The target is a cupin domain protein from unclassified Elusimicrobiota, annotated as containing an (S)-ureidoglycine aminohydrolase cupin domain. Its site is a set of strands rich in aromatic residues, with adjoining loops.

Target sequence: MEIKVIKADKALVKELGMDSWPVWESPVTEFDWHYDDNETCLFLEGSVTVKNGASETAIEAGDIAVFPKGLACRWQVHKAVKKHYFFGPVAEKLAAR

Starting minibinder, 90 residues: SREEVLRQFYNSVKQAAHGFSPELTEAIYERSLEILANAESEEEAEEGFEELREELEEYLGEEFDESIEVLMTFFENDKKFLERVRKVLQ

A model of the two together, with the target as the first chain:
């Protein structure tokens, strides 16, 4: 399973209404996680490395990240994170990338 | 829709509660639904979540850790989202 990361585009953020999504914050920390649904995130602050098996994905402020349903991973938060998030179907414009 | 709002809420609570056992997470979720369903105002909901914080602090003993803080930050920061959840529960 692959984590998709792209640079946020202001027009796309507005079109999808990402600024109206709820916010999650985390201090510097580390934890295991399993996704029961897709999660689409707009990272506003911080940085994280997400490890899934042999793969590592770096995500930072200014990124949009899509975590697929069924993903098992470990989050390593390097700088306190603030992100908008949405659980559910992935927007077509994000899925096509 | 009502179903989408509740699905978002369930997943939001689970994400905010990542530091707790699955069983405690489900209890937190059920308690948060009860708080929102019974609150007649935003202020009453806030009081309910403060009671939840106290209950968690008592249940986990005197140990106070980041997990409770992360969870309570969600309930404090997402007032507009929580109001949407409260409306669909009523």
């Amino acid at each position: 399973m692959e984590i998709k990361v792209i640079k946020a585009d202001k027009a796309l953020v507005k079109e999808l209404g990402m600024d109206s999504w709820p916010v999650w914050e985390s201090p510097v920390t580390e934890f295991d996680w399993h996704y029961d649904d897709n999660e689409t995130c707009l990272f506003l602050e911080g940085s994280v490395t997400v490890k899934n098996g042999a793969s590592e994905t770096a995500i930072e402020a200014g990124d949009i990240a899509v975590f697929p349903k069924g993903l098992a991973c470990r989050w390593q938060v390097h700088k306190a994170v603030k992100k908008h998030y949405f659980f559910g179907p992935v927007a077509e414009k994000l899925a096509a990338r | 829709s009502r179903e989408e709002v509740l699905r978002q809420f369930y997943n939001s609570v689970k994400q905010a509660a990542h530091g707790f056992s699955p069983e405690l997470t489900e209890a937190i979720y059920e308690r948060s639904l009860e708080i929102l369903a019974n609150a007649e105002s935003e202020e009453e909901a806030e009081e309910g979540f403060e009671e939840l914080r106290e209950e968690l602090e008592e249940y986990l003993g005197e140990e106070f850790d980041e997990s409770i803080e992360v969870l309570m930050t969600f309930f404090e920061n997402d007032k507009k989202f929580l109001e949407r959840v409260r409306k669909v529960l009523q």

The binder's helix 1 meets target W24, Y85, F86, F87 and several charged residues, and binder H18, in the following loop, rests against target W24, F31 and W33. Helix 4 and the residues after it lie along the target stretch from P22 to P27.

All structures and binding effects here are computed estimates, not measurements. Each variant is compared with the reference, the best design so far.

After H18->I, how well does the binder bind? Probably less well than before. Isoleucine in this loop still touches target F31 and W33 but loses W24, suggesting that a branched side chain covers this aromatic patch less well than a flat ring.

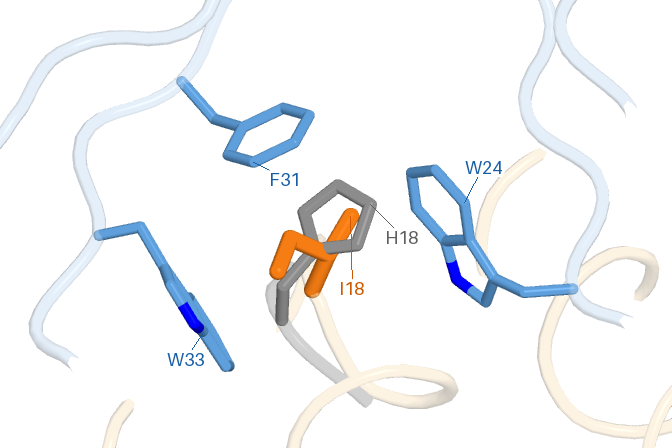
H18->I, with the old side chain in gray, the new one in orange, and target W24, F31 and W33 in blue. Dashes in these pictures mark polar contacts in a single prediction; the text follows the consensus of the predictions, so the two can differ.

What does V70->F do to affinity? It lowers predicted affinity sharply. The valine in helix 4 sits against target P27, while phenylalanine also reaches W24, E25 and S26. Elsewhere, binder Q15 loses its hydrogen bond to target E39, so the bulky ring may gain its contacts by shifting the binder.

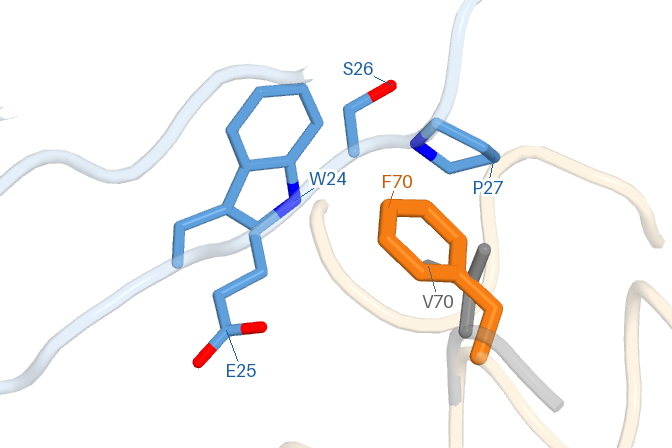
V70->F beside target W24, E25, S26 and P27.

If the reference acquires Q15->H, which way does binding move? Most likely far downward. In helix 1, both residues touch target W24 and F87, hydrogen-bond to E39 and K83, and bond to W24 through the backbone. Histidine also presses against E39 and K83. No lost contact explains the drop, though a rigid ring may fit this charged pair less comfortably than a flexible amide.

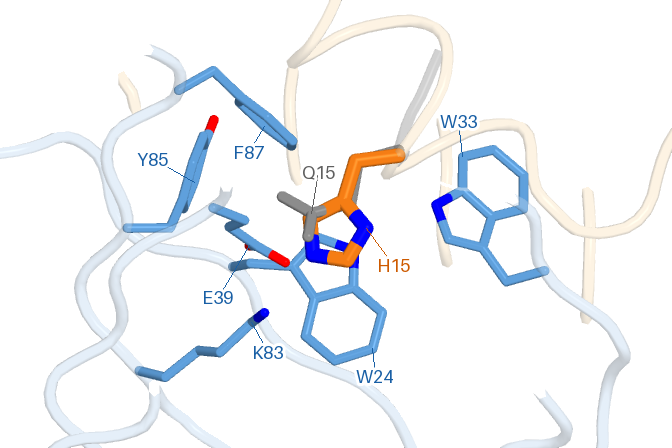
Q15->H among target W24, W33, E39, K83, Y85 and F87.

Does the E4->Q variant gain or lose affinity? Neither, by prediction. This helix 1 position makes no lasting target contact with either side chain, so its charge seems to matter little. The reference keeps E4.

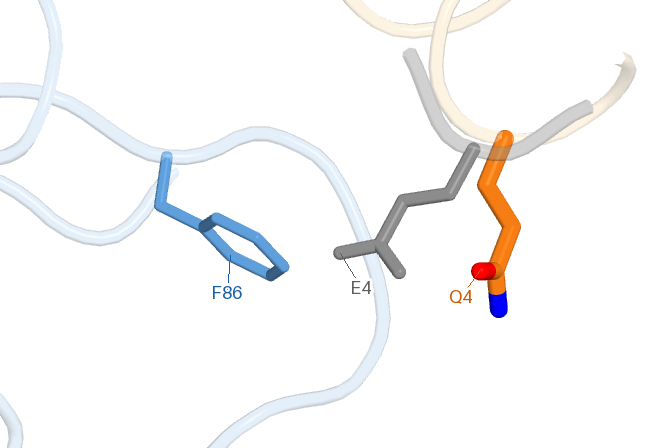
E4->Q shown with target F86.

Does D78->H leave binding intact? No, it is predicted to impair binding severely. In the loop after helix 4, histidine keeps aspartate's contact with target P22 and its hydrogen bond to the V23 backbone, and adds packing against V23. Binder R7 and K14 gain contacts, but T73 and N77 let go of target E25, and binder Q15 loses its bond to target E39. The larger residue may unsettle the wider interface.

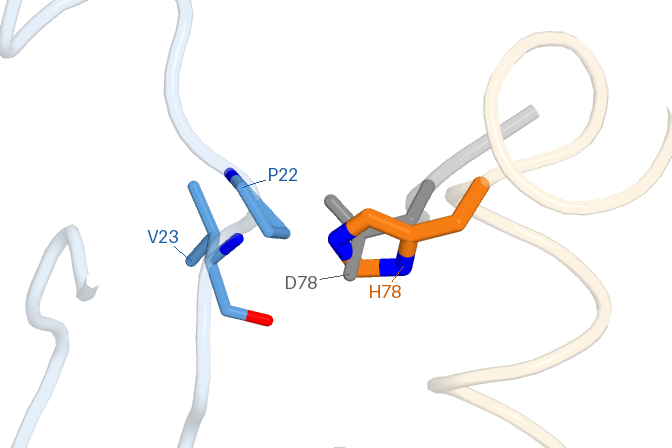
D78->H beside target P22 and V23.

How well does the binder bind after V70->L? Probably less well than the reference. Leucine touches target P27 as valine does, but T73 and N77, further along the binder's helix 4, lose target E25. Together with the phenylalanine result, this suggests little room for added bulk.

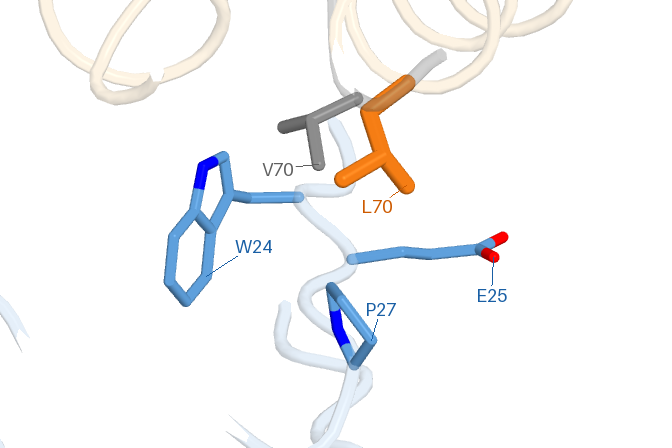
V70->L with target W24, E25 and P27.

What effect does H18->L have on affinity? It lowers it, in the model. Leucine keeps all of histidine's target partners, W24, F31 and W33, so the contacts alone give no explanation. As with isoleucine, hydrophobicity may be a poor substitute for a ring.

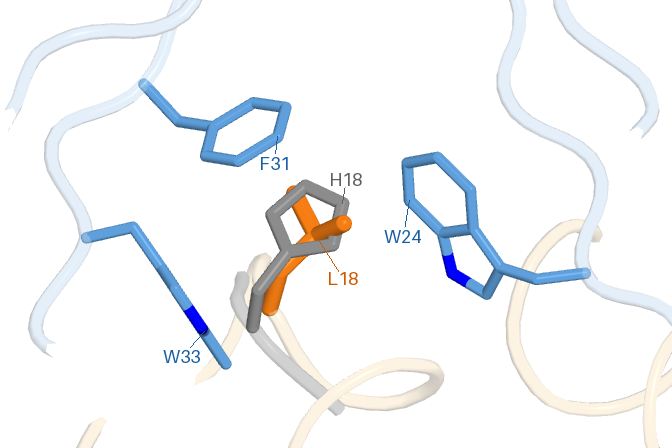
H18->L against target W24, F31 and W33.

Suppose the reference takes on S12->R: where does binding go? Downward, most likely. The serine in helix 1 both touches and hydrogen-bonds to target Y85, whereas arginine lies against Y85 and F87 without that bond. Binder K14 and H18 gain hydrogen bonds, but Q8 loses its packing against target F86 and F87, and T73 leaves target E25. The long side chain may force a poorer fit.

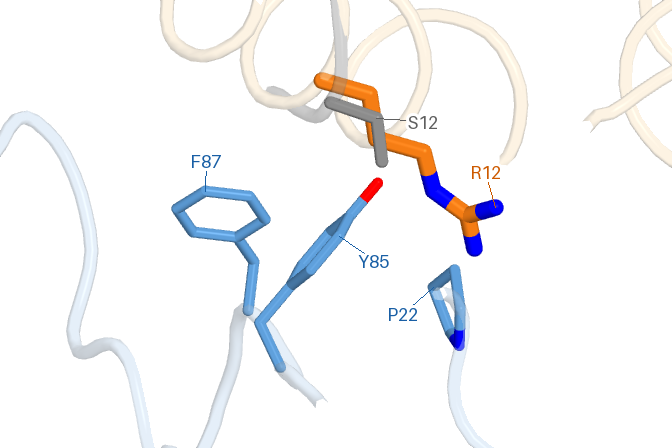
S12->R with target P22, Y85 and F87.

Is affinity gained or lost with N11->L? The prediction is a gain, and this variant becomes the reference. Both side chains rest on target F87 from helix 1, but nonpolar leucine plausibly suits the phenyl ring better than an amide does. Binder R7 also gains a hydrogen bond to the target's F87 backbone.

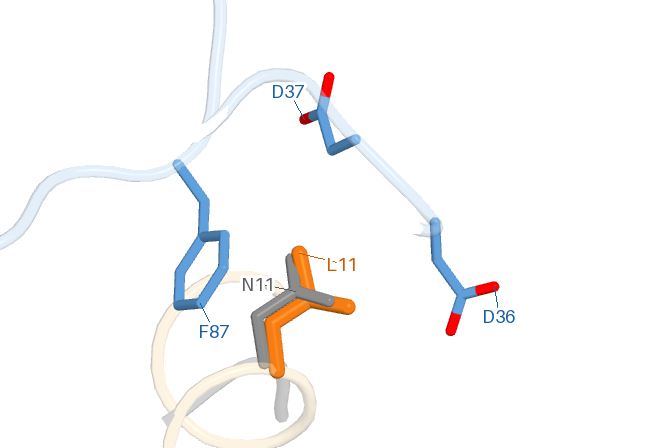
N11->L beside target D36, D37 and F87.

Is binding preserved after E4->S? Yes, predicted binding is essentially untouched. Glutamate now just grazes target F87, and serine has no stable partner. Binder R7 loses its new backbone bond at no evident cost. The mutation is not carried forward.

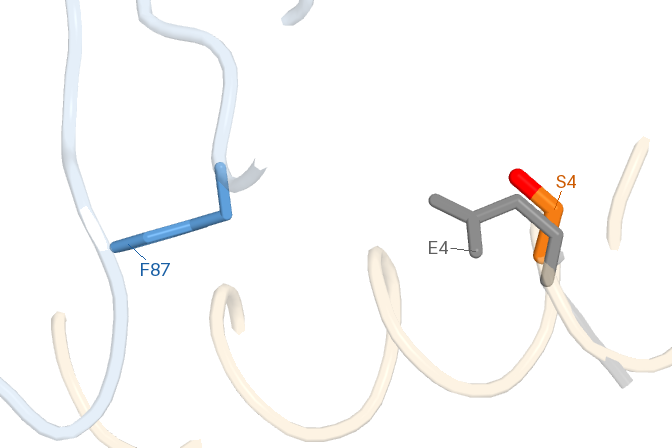
E4->S shown with target F87.

With L11->Y, how well does the design bind? Probably less well, so leucine stays. Tyrosine keeps target F87 and extends to D37, while binder H18 loses target W24. The larger ring may nudge helix 1 and the loop beyond it out of place.

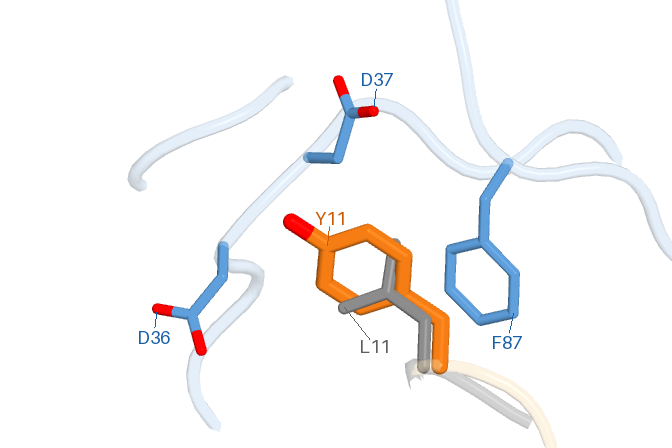
L11->Y beside target D36, D37 and F87.

What does H18->F do to affinity? It raises the computed affinity, and the mutation joins L11 in the reference. Phenylalanine retains target W24, F31 and W33 and adds S26 and T29. Given the isoleucine and leucine results, the patch seems to favor a side chain that is aromatic as well as nonpolar.

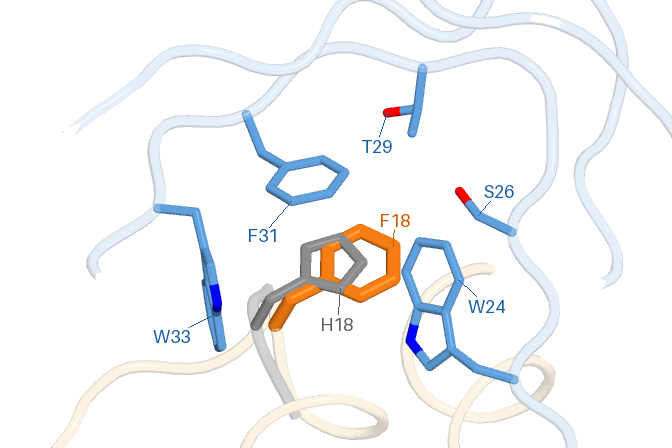
H18->F among target W24, S26, T29, F31 and W33.

Were the reference to acquire S12->F, which way would binding move? Steeply downward, most likely. The model cannot place this variant with confidence, so its contacts are unknown. Phenylalanine lacks the hydroxyl that serine offers target Y85, and may simply be too large.

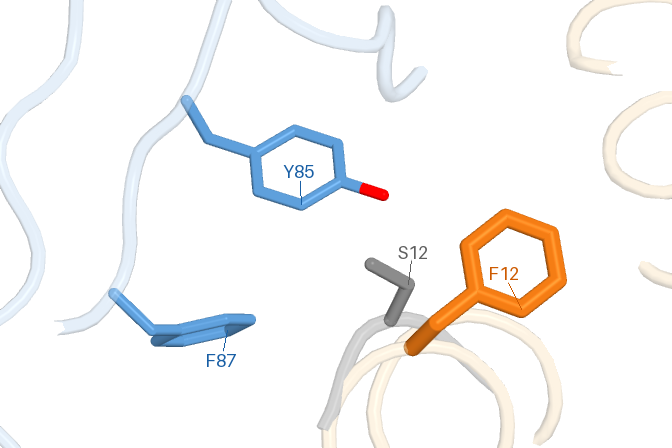
S12->F with target Y85 and F87.

Does the F18->P variant gain or lose affinity? It is expected to lose a great deal. Proline holds only target F31 and W33, giving up W24, S26 and T29. Its small, nonaromatic ring covers less of the patch and may also constrain the binder's loop.

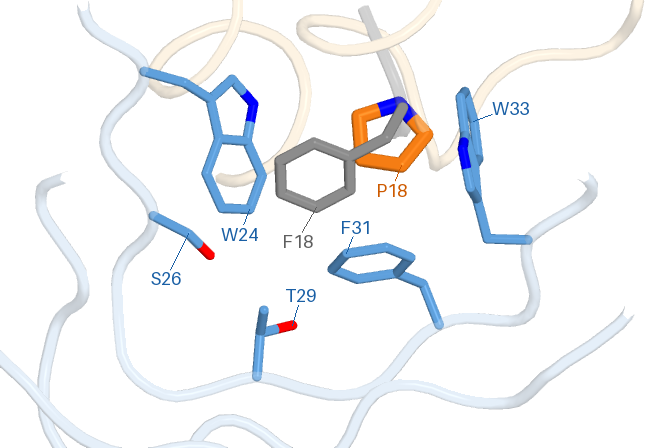
F18->P with target W24, S26, T29, F31 and W33.

Does Q8->M leave binding intact? Yes, modelled binding is about the same, and the reference keeps Q8. This helix 1 glutamine lies against target F86 and F87 and hydrogen-bonds to the F87 backbone. Methionine gives up that bond, as does binder R7, but adds target P22 and Y85. Broader packing may offset the lost bonds.

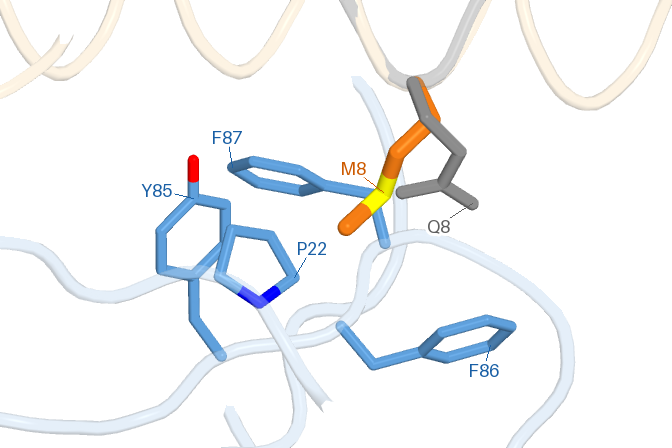
Q8->M among target P22, Y85, F86 and F87.

After S12->D, how well does the binder bind? Probably far less well. Aspartate preserves the packing and hydrogen bond with target Y85, and binder K14 gains contacts. However, binder R7 loses its bond to target F87, Q8 leaves target F86, and D78 leaves target P22. The cost of partly burying a charge beside aromatic rings is a plausible cause.

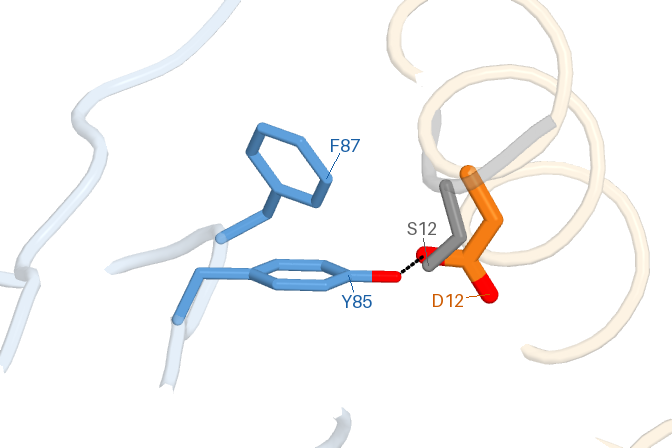
S12->D beside target Y85 and F87.

How does F74->Y affect affinity? It greatly lowers predicted affinity. Either ring in helix 4 only brushes target V23 and Y85. Binder R7 loses its bond to the target's F87 backbone, but other variants tolerate that, so the contacts leave the drop unexplained. Perhaps the added hydroxyl lands somewhere cramped or nonpolar.

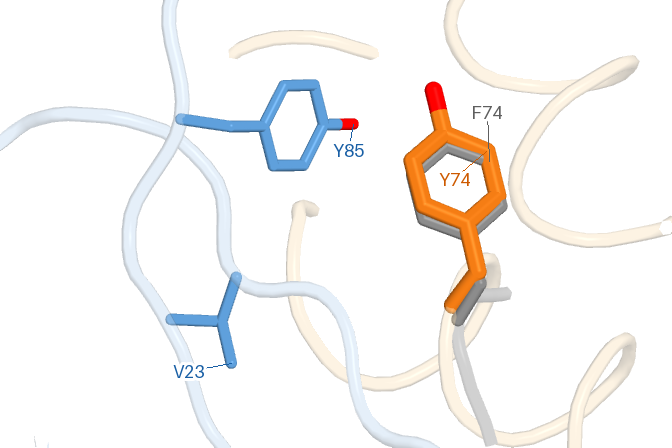
F74->Y with target V23 and Y85.

If the reference acquires D78->N, where does binding move? Upward, most likely, and the mutation is kept. Like aspartate, asparagine touches target P22 and hydrogen-bonds to the V23 backbone. With contacts unchanged, the gain may come from removing a charge at the interface without adding histidine's bulk.

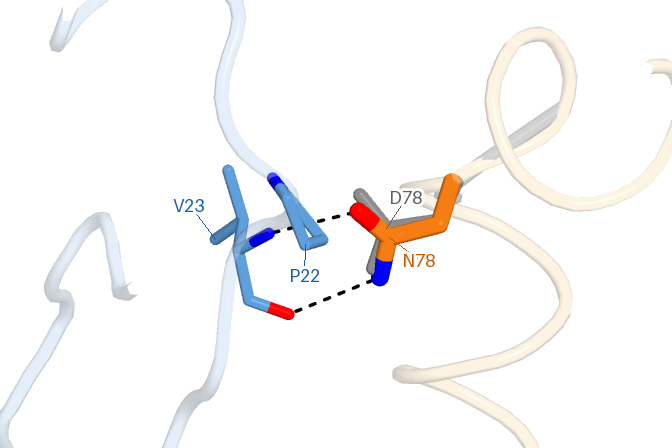
D78->N beside target P22 and V23.

The best design overall is N11->L/H18->F/D78->N. It has a confidently modelled interface and is predicted to bind far better than the starting design.

Its sequence: SREEVLRQFYLSVKQAAFGFSPELTEAIYERSLEILANAESEEEAEEGFEELREELEEYLGEEFDESIEVLMTFFENNKKFLERVRKVLQ

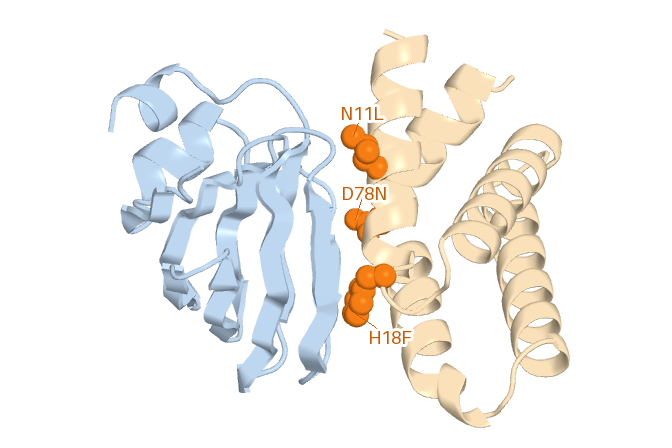
The whole final complex, with the target pale blue, the binder pale orange and the side chains of N11->L/H18->F/D78->N as orange spheres.

The predictions favor a binder that covers this target's aromatic surfaces with well-fitted nonpolar side chains: phenylalanine at position 18 against target W24, F31 and W33, and leucine at 11 against target F87. They favor neutral hydrogen-bonding residues elsewhere: serine at 12 for target Y85, glutamine at 15 for target E39 and K83, and asparagine at 78 for the target's V23 backbone. A compact valine at 70 suits target P27. Salt bridges from binder R7 and K14 to target D37 and D36 persist, though no variant tests them directly.

Binder positions 4 and 8 tolerate the mutations tried. The predictions argue against nonaromatic residues at 18, bulk or charge at 12, larger side chains at 70, histidine at 15 or 78, and tyrosine at 11 or 74, even where these add contacts with the target.